The target is FMN reductase from Chloroflexota.

Target sequence: MTSMNNDNGRQFDVVGISGSLRATSHNSALLSAAKELAPANVNVAIFDIKDIPFYDGDVEKAGDPLAVAALKEAIRASHGVLVVTPEYNHGIPGVLMNVLDWASRDNAAGSLLGKPATVMGAGGMSGAGRAQGHLHTVLAATGALVMAKPGVLVATPGDKFDDQARLVDEETRDFVRAHMTAFREWMALIGRGASVPVTA

Starting binder sequence: MDYELISKELLDEELVQEILEVLEEEEIEVEDVLKKEGGLPRIAVQLKYDDEIFNLFFYGDGTAVVRGNDEEKLKKIAEIAKKYY

Predicted structure:
Amino acid sequence: MTSMNNDNGRQFDVVGISGSLRATSHNSALLSAAKELAPANVNVAIFDIKDIPFYDGDVEKAGDPLAVAALKEAIRASHGVLVVTPEYNHGIPGVLMNVLDWASRDNAAGSLLGKPATVMGAGGMSGAGRAQGHLHTVLAATGALVMAKPGVLVATPGDKFDDQARLVDEETRDFVRAHMTAFREWMALIGRGASVPVTA
Amino acid sequence: MDYELISKELLDEELVQEILEVLEEEEIEVEDVLKKEGGLPRIAVQLKYDDEIFNLFFYGDGTAVVRGNDEEKLKKIAEIAKKYY
Repeated sequence: MTSMNNDNGRQFDVVGISGSLRATSHNSALLSAAKELAPANVNVAIFDIKDIPFYDGDVEKAGDPLAVAALKEAIRASHGVLVVTPEYNHGIPGVLMNVLDWASRDNAAGSLLGKPATVMGAGGMSGAGRAQGHLHTVLAATGALVMAKPGVLVATPGDKFDDQARLVDEETRDFVRAHMTAFREWMALIGRGASVPVTA
Repeated sequence: MDYELISKELLDEELVQEILEVLEEEEIEVEDVLKKEGGLPRIAVQLKYDDEIFNLFFYGDGTAVVRGNDEEKLKKIAEIAKKYY
């Protein structure tokens, strides 16, 4: 494809990851809503983490499984990463931690090093607030550049989605839209300031 | 060198399949393929060439990349792909 980008139409590719494997998860629905409500020049490509095996140094030594190589390549090729997390036991789900364990592994540099990132979450009375706080710490440790504000913490998500997993609460939709607009500006800012490739 | 850029204007999945068949004829094994409509990348292919792993990625805009740790073999894979892609 010849470039579709111009001064008014610079395109941003975002890899979106839900920390829930359930088909009917509110966090997967929130990720879909973020894709829907993103600015027209932000494309969210949802990466399904179901087939990412448990991190194992012996497996890594033998060569990354294709699902892992695809994950790392998606992150490497993207302008940013959006992680949408539920809160299990006040923390980040194990499946999501596993994805981040793999994504941070690279012989030269982790695929998240220097990558613009942002988080959202849905669940409980806090909107997965504890999990999101922990996720900020984990992403920072991988070298990702996590957007601080505005947040999306979707409390009592059962009230916010319809029976087809569509986000219907207008206030929440406004927050998601604002978040994705801010994330576009975050990715643009980091891209303008970067003068050295983030590679090993 | 850990990659070679292979480029074409638009992703053509039929042409991708032809490339994979030629790779197999050249004894570069196709170990696994992942496809994701709307994905980034759109198609990911794991190759085995003389017991070394290479990964070939095709994007929706027609960009293609092969990654691996052997420069000579990378260039061979890229030459094959460029001939058809």

Every structure and effect described here is computed by a prediction model, not measured, and real binding may differ.

## Variant 1

We begin with Lys8Leu + Leu34Val + Gln46Trp in the binder. Lys8, in a loop, has no lasting target contact. On neighboring strands, Leu34 rests against target Leu66 and Ala67, while Gln46 touches Leu66 and hydrogen-bonds to the backbone of target Asp64.

The calculation strongly disfavors this variant, so the starting design remains the incumbent, our best so far. No reliable binding position emerges. Shortening one side chain and enlarging another may spoil the fit around Leu66, though we cannot separate the replacements.

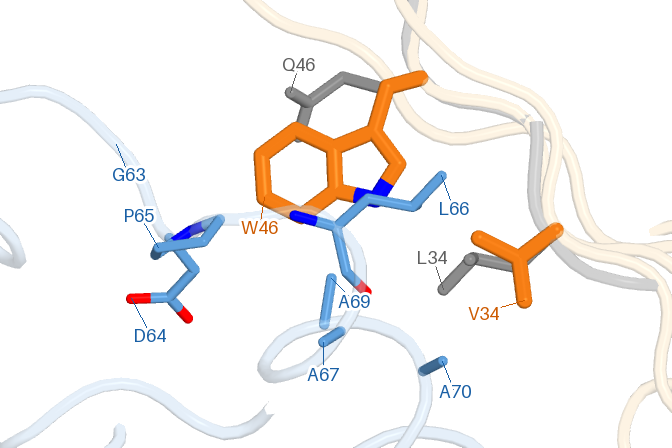
Gln46Trp and Leu34Val are laid onto the starting pose near target Asp64, Leu66 and Ala67, with old side chains gray, new ones orange and target residues blue. The close-ups each come from a single predicted structure, whose polar contacts are dashed; only those that persist from model to model count as bonds in the text.

## Variant 2

Next comes Glu9Lys + Ala44Val + Gln46Met. Binder Glu9 makes no steady contact, whereas Ala44 and Gln46 both lean on target Leu66, with Gln46 also bonding to Asp64.

Expected affinity hardly moves, and the incumbent stays. Met46 gives up the hydrogen bond but touches target Pro65 and Leu66; Val44 reaches target Ala70, and binder Lys36 picks up target Phe47. Extra nonpolar contact may offset the lost bond.

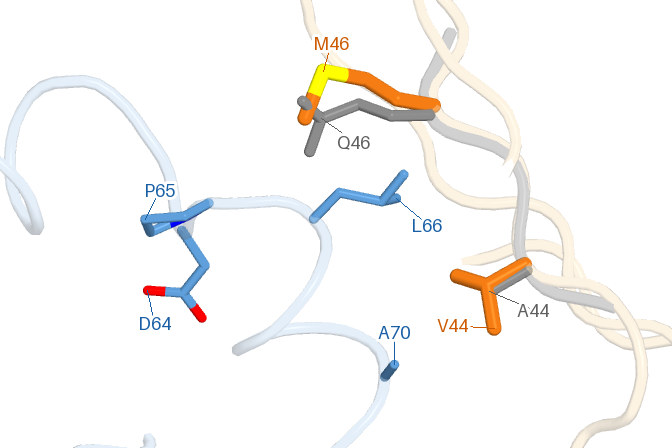
Gln46Met and Ala44Val appear with target Asp64, Pro65, Leu66 and Ala70.

## Variant 3

Val45Leu changes a residue on the binder's third strand that only grazes target Leu66.

The calculation shows no preference, so we keep valine. Leucine's contact is just as marginal, probably because side chains alternate along a strand, and this one points away from the face used by binder positions 44 and 46.

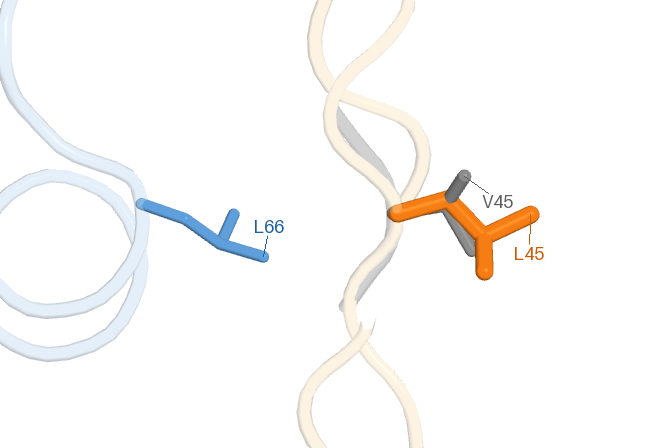
Val45Leu is shown beside target Leu66.

## Variant 4

Now consider Asp2Lys + Glu31Leu + Tyr59Phe. Neither acidic residue has a steady target contact. Tyr59, on the binder's fourth strand, lies against target Glu73 and Ala77 and hydrogen-bonds to Glu73.

This combination is expected to enhance affinity, and all three replacements enter the incumbent. Phe59 keeps both packing partners without the bond, while binder Pro41 loses touch with Glu73. The hydroxyl seems dispensable, but the contacts do not explain the gain. Removing two negative charges and adding a positive one could also contribute.

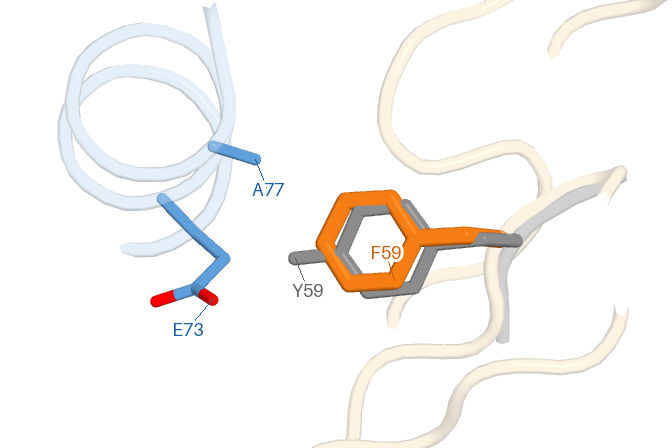
Tyr59Phe is shown with target Glu73 and Ala77.

## Variant 5

Gln46Asn shortens by one carbon the binder side chain that touches target Leu66 and bonds to the backbone of Asp64.

The complex is predicted to be destabilized, and glutamine stays. Asn46 still meets Leu66, but the hydrogen bond is gone. Its amide probably cannot reach, and unlike the earlier methionine it offers no new packing in exchange.

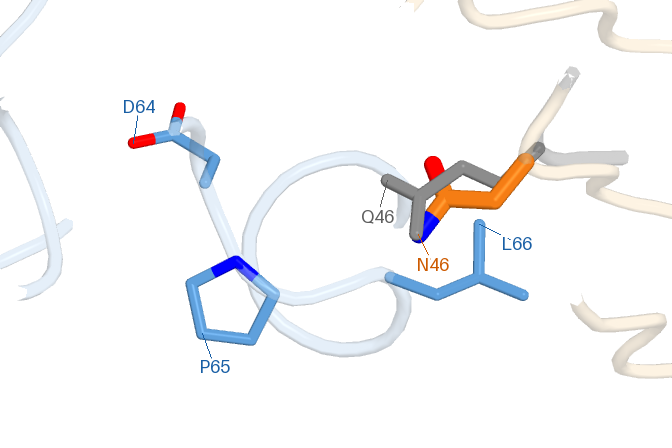
Gln46Asn appears alongside target Asp64, Pro65 and Leu66.

## Variant 6

Here we have Asp32Ser + Val33Phe + Phe59Glu. On the binder's second strand, Asp32 contacts target Leu66 and Val33 merely brushes it. Phe59 covers target Glu73 and Ala77.

A large reduction in affinity is expected, so none is kept. Ser32 and Phe33 scarcely meet Leu66, and Glu59 puts a negative charge near Glu73. Binder Leu40 trades target Ala77 and Ser78 for Ala45, and binder Arg67 packs less against Glu73. Charge repulsion and loss of the ring are plausible causes, though neither is isolated.

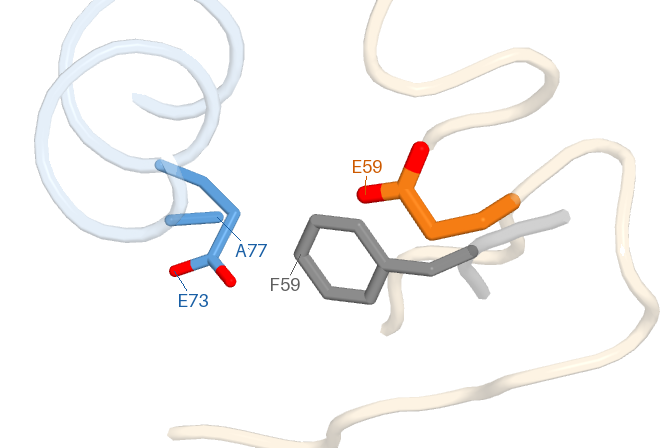
Phe59Glu is drawn with target Glu73 and Ala77.

## Variant 7

Take Val45Thr + Phe57Ile + Phe59Leu. Binder Val45 skims target Leu66. The two rings lie along a target helix, Phe57 on Ala69 and Glu73, Phe59 on Glu73 and Ala77.

The variant is predicted to destabilize the complex severely, leaving the incumbent in place. Ile57 keeps its partners, but Leu59 holds only Ala77. Binder Leu34 loses target Ala67, although a few contacts form elsewhere. Broad rings may cover this alanine-rich surface better than branched chains, with the caveat that Thr45 could also affect the binder's fold.

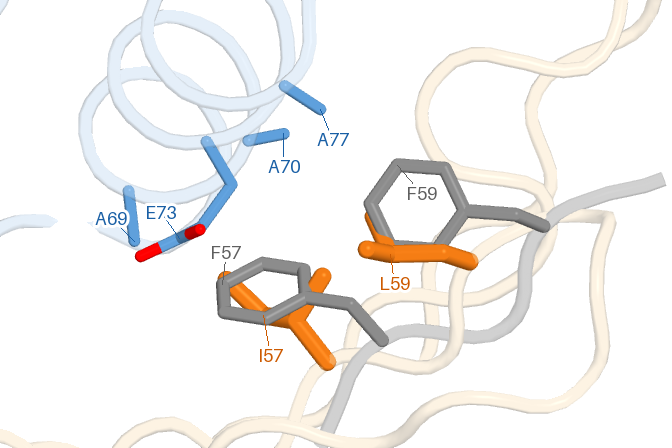
Phe57Ile and Phe59Leu are shown against target Ala69, Ala70, Glu73 and Ala77.

## Variant 8

Asn69Gln lengthens a binder loop residue that has only a glancing contact with target Asn107.

Predicted stability is essentially unchanged, and asparagine is retained. Gln69 finds no steady partner, suggesting that the original contact matters little.

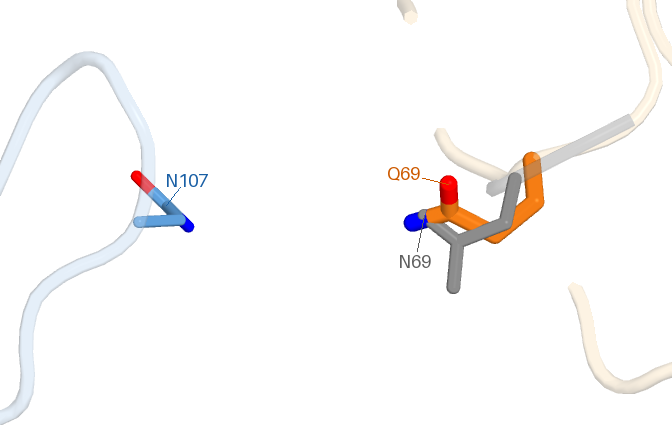
Asn69Gln is drawn near target Asn107.

## Variant 9

We return to Val45Leu, now in the incumbent from variant 4. Valine still sits at the very edge of target Leu66.

This time the replacement is expected to reduce affinity, and we leave it out. Leu45 gains nothing, while binder Leu40 loses target Ala77. The larger side chain may nudge that loop in this background, but its own contacts do not explain the different outcome.

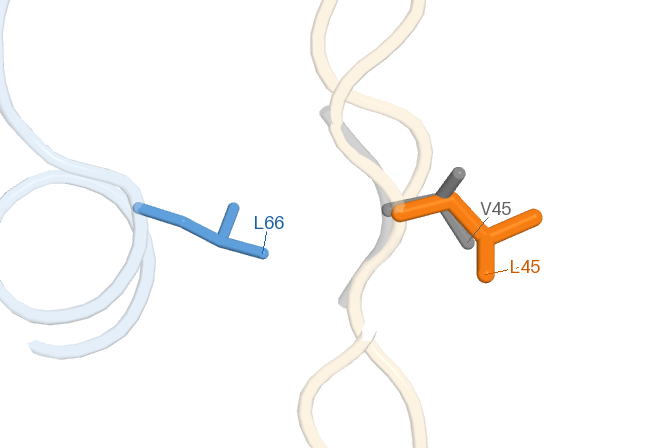
Val45Leu appears next to target Leu66.

## Variant 10

Asp32Ala removes the carboxylate from a binder residue that rests against target Leu66.

The calculation neither favors nor disfavors it, so Asp32 remains. Alanine makes only faint contact with Leu66, which suggests that this position contributes little.

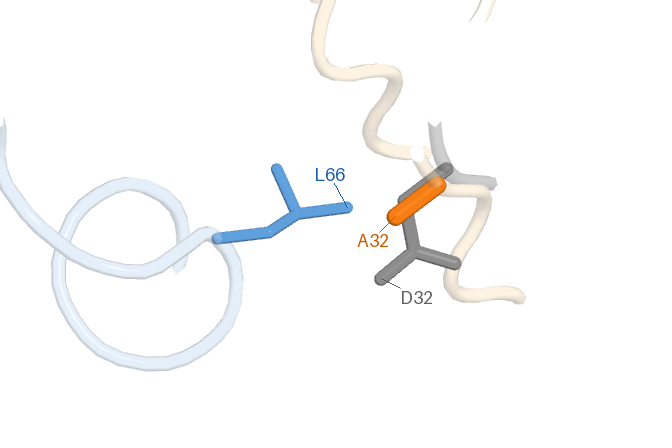
Asp32Ala is shown with target Leu66.

## Variant 11

Now take Gln46Thr + Phe59Val + Arg67Ile. Binder Gln46 engages target Asp64 and Leu66, and Phe59 covers Glu73 and Ala77. Arg67, on the binder's fifth strand, forms a salt bridge with target Glu73 and packs against it and the like-charged Arg76.

The calculation heavily disfavors the set, and the incumbent stands. With no dependable pose, we have no new contacts to read. These short, branched side chains probably remove too much reach and packing at once, along with the salt bridge.

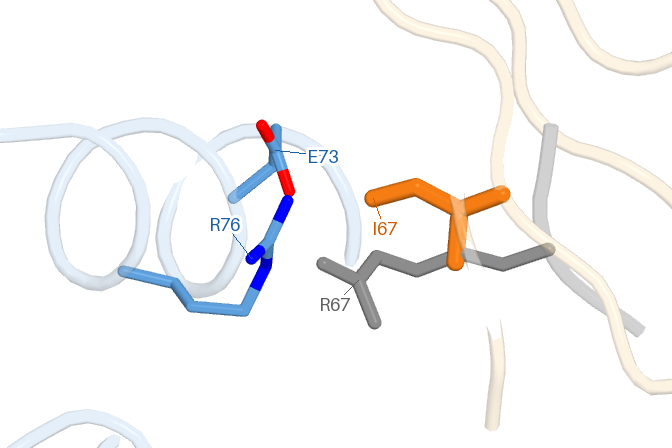
Arg67Ile is drawn with target Glu73 and Arg76.

## Variant 12

Lys36Tyr alters the binder's second strand. Lys36 hydrogen-bonds to the backbone of target Ile46 in the starting design, but in the incumbent it only brushes that residue.

The replacement is predicted to stabilize the complex and joins the incumbent. Tyr36 settles against target Phe47 and Ala70. Binder Leu40 also gains target Asp13, and binder Phe57 gains Ala70. The likely benefit is nonpolar contact with a patch that the charged lysine leaves largely unused.

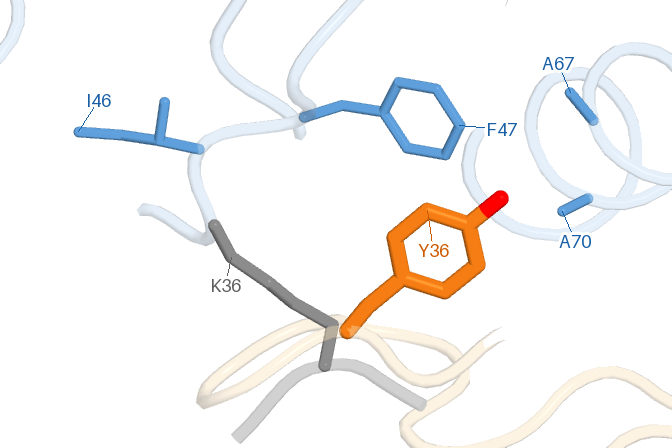
Lys36Tyr is shown among target Ile46, Phe47, Ala67 and Ala70.

## Variant 13

Tyr36Met exchanges the binder ring lying on target Phe47 and Ala70 for a flexible, nonpolar chain.

No appreciable change in affinity is expected, and tyrosine stays. Met36 reaches both partners, and binder Pro41 regains target Glu73. Apparently this patch needs suitable hydrophobic coverage, which need not be aromatic.

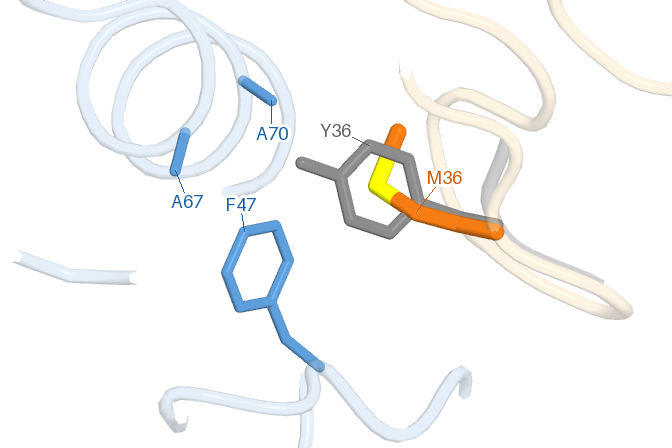
Tyr36Met appears with target Phe47, Ala67 and Ala70.

## Variant 14

Asn69Asp adds a negative charge to a binder loop position that currently has no steady target contact.

The complex is predicted to be about as stable as before, so the incumbent is unchanged. Asp69 also lacks a partner and is presumably too far from the target to matter.

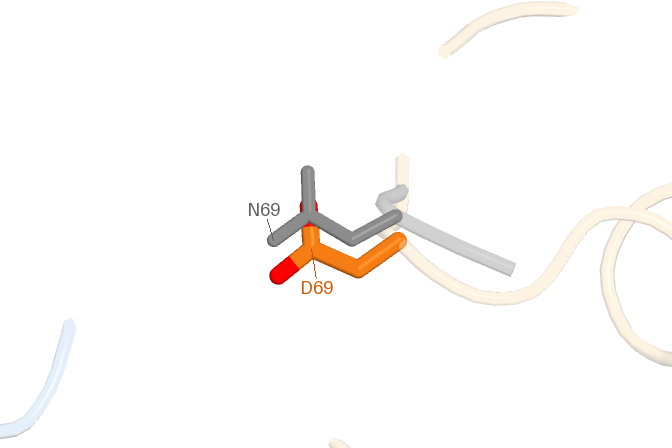
Asn69Asp is shown with no target residue close enough to draw.

## Variant 15

Consider Leu34Gln + Ala44Thr + Gln46Arg. All three original binder residues touch target Leu66; Leu34 also meets Ala67, and Gln46 bonds to the Asp64 backbone.

Affinity is expected to fall sharply, and we discard the set. Arg46 preserves the hydrogen bond and Thr44 reaches target Ala70, but Gln34 loses Ala67 and binder Phe57 loses Ala70. Surrounding hydrophobic Leu66 with more polar groups may be costly, since they must shed water to pack there. Keeping the bond is evidently not enough.

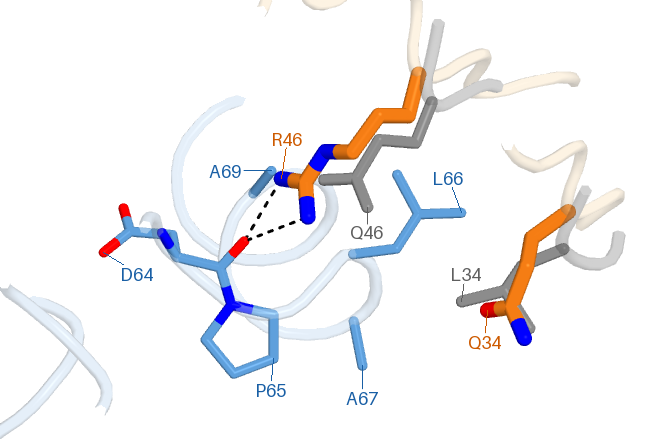
Gln46Arg and Leu34Gln are drawn around target Asp64, Leu66 and Ala67.

## Variant 16

Leu40Tyr enlarges the binder loop residue nestled among target Asp13, Ala74, Ala77 and Ser78.

The calculation disfavors it, so leucine remains. Yet Tyr40 keeps those partners, adds target Val15 and Ala45, and hydrogen-bonds to the Ala77 backbone. Binder Arg67, meanwhile, stops packing against target Arg76. The contacts do not readily explain the outcome; accommodating the ring might strain the loop or shift the binder.

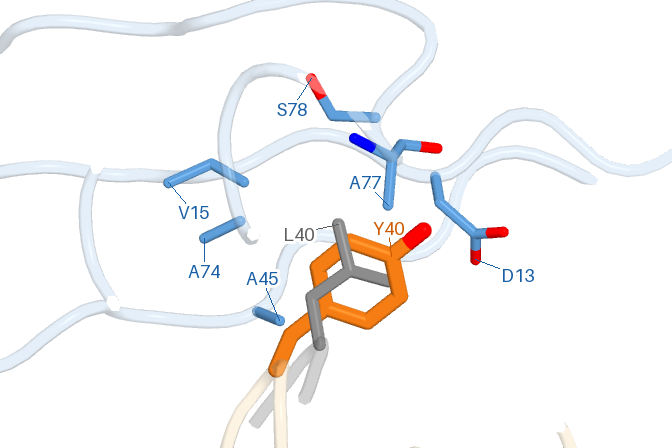
Leu40Tyr is shown with target Asp13, Val15, Ala45, Ala74, Ala77 and Ser78.

## Variant 17

Tyr36Trp puts a double ring where the binder's tyrosine meets target Phe47 and Ala70.

This is predicted to destabilize the complex, and we keep Tyr36. Tryptophan has the same partners, while binder Leu40 loses target Asp13. Since tyrosine and methionine both fit, the extra bulk may disturb the neighboring loop.

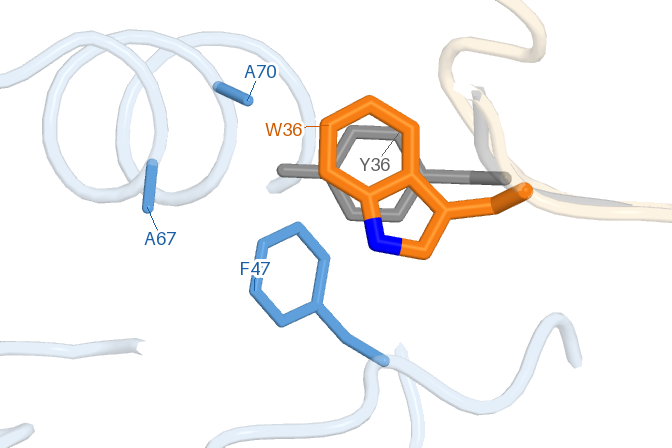
Tyr36Trp appears beside target Phe47, Ala67 and Ala70.

## Variant 18

Here the replacements are Leu40Asn + Phe57Asn + Phe59Ile. Binder Leu40 contacts target Asp13, Ala74, Ala77 and Ser78, while the phenylalanines together span target Ala69, Ala70, Glu73 and Ala77.

Expected affinity is greatly reduced, and the incumbent holds. The model cannot place this binder with confidence. Two polar amides and a smaller side chain probably strip away too much hydrophobic surface, though the individual costs are unknown.

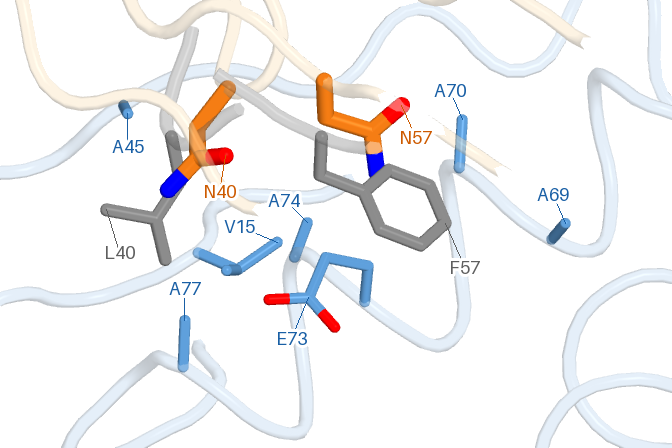
Leu40Asn and Phe57Asn are drawn with target residues including Ala69, Ala70, Glu73, Ala74 and Ala77.

## What the target wants

The best design overall is variant 12, carrying Asp2Lys + Glu31Leu + Lys36Tyr + Tyr59Phe. The calculation strongly favors it over the start and is confident of its interface.

Final binder sequence: MKYELISKELLDEELVQEILEVLEEEEIEVLDVLKYEGGLPRIAVQLKYDDEIFNLFFFGDGTAVVRGNDEEKLKKIAEIAKKYY

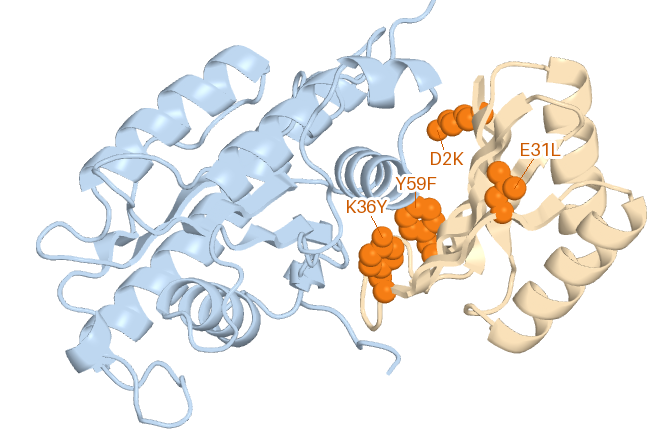
The final complex shows the target in pale blue and the binder in pale orange, with side chains that differ from the start as orange spheres.

The predictions favor a largely nonpolar binder sheet laid along the target helix from Leu66 to Ala77. Around target Leu66, they favor binder Leu34, a small residue at 44, and Gln46, long enough to reach the Asp64 backbone. Methionine at 46 is tolerated in a variant that also has Val44.

Target Phe47 and Ala70 suit tyrosine or methionine at binder position 36, the site of the only gain traced to a single replacement. Leucine is preferred to tyrosine at binder position 40, beside target Ala74, Ala77 and Ser78. Further support appears to come from binder Phe57 and Phe59 on the helix and from Arg67 pairing with target Glu73, although these are changed only in combinations. Binder positions 32 and 69 seem forgiving.

The predictions argue against excess bulk at binder positions 36, 40 and 45, and against shortening Gln46. They also disfavor combinations that remove the rings at 57 or 59, put an acid beside target Glu73, or crowd target Leu66 with polar groups.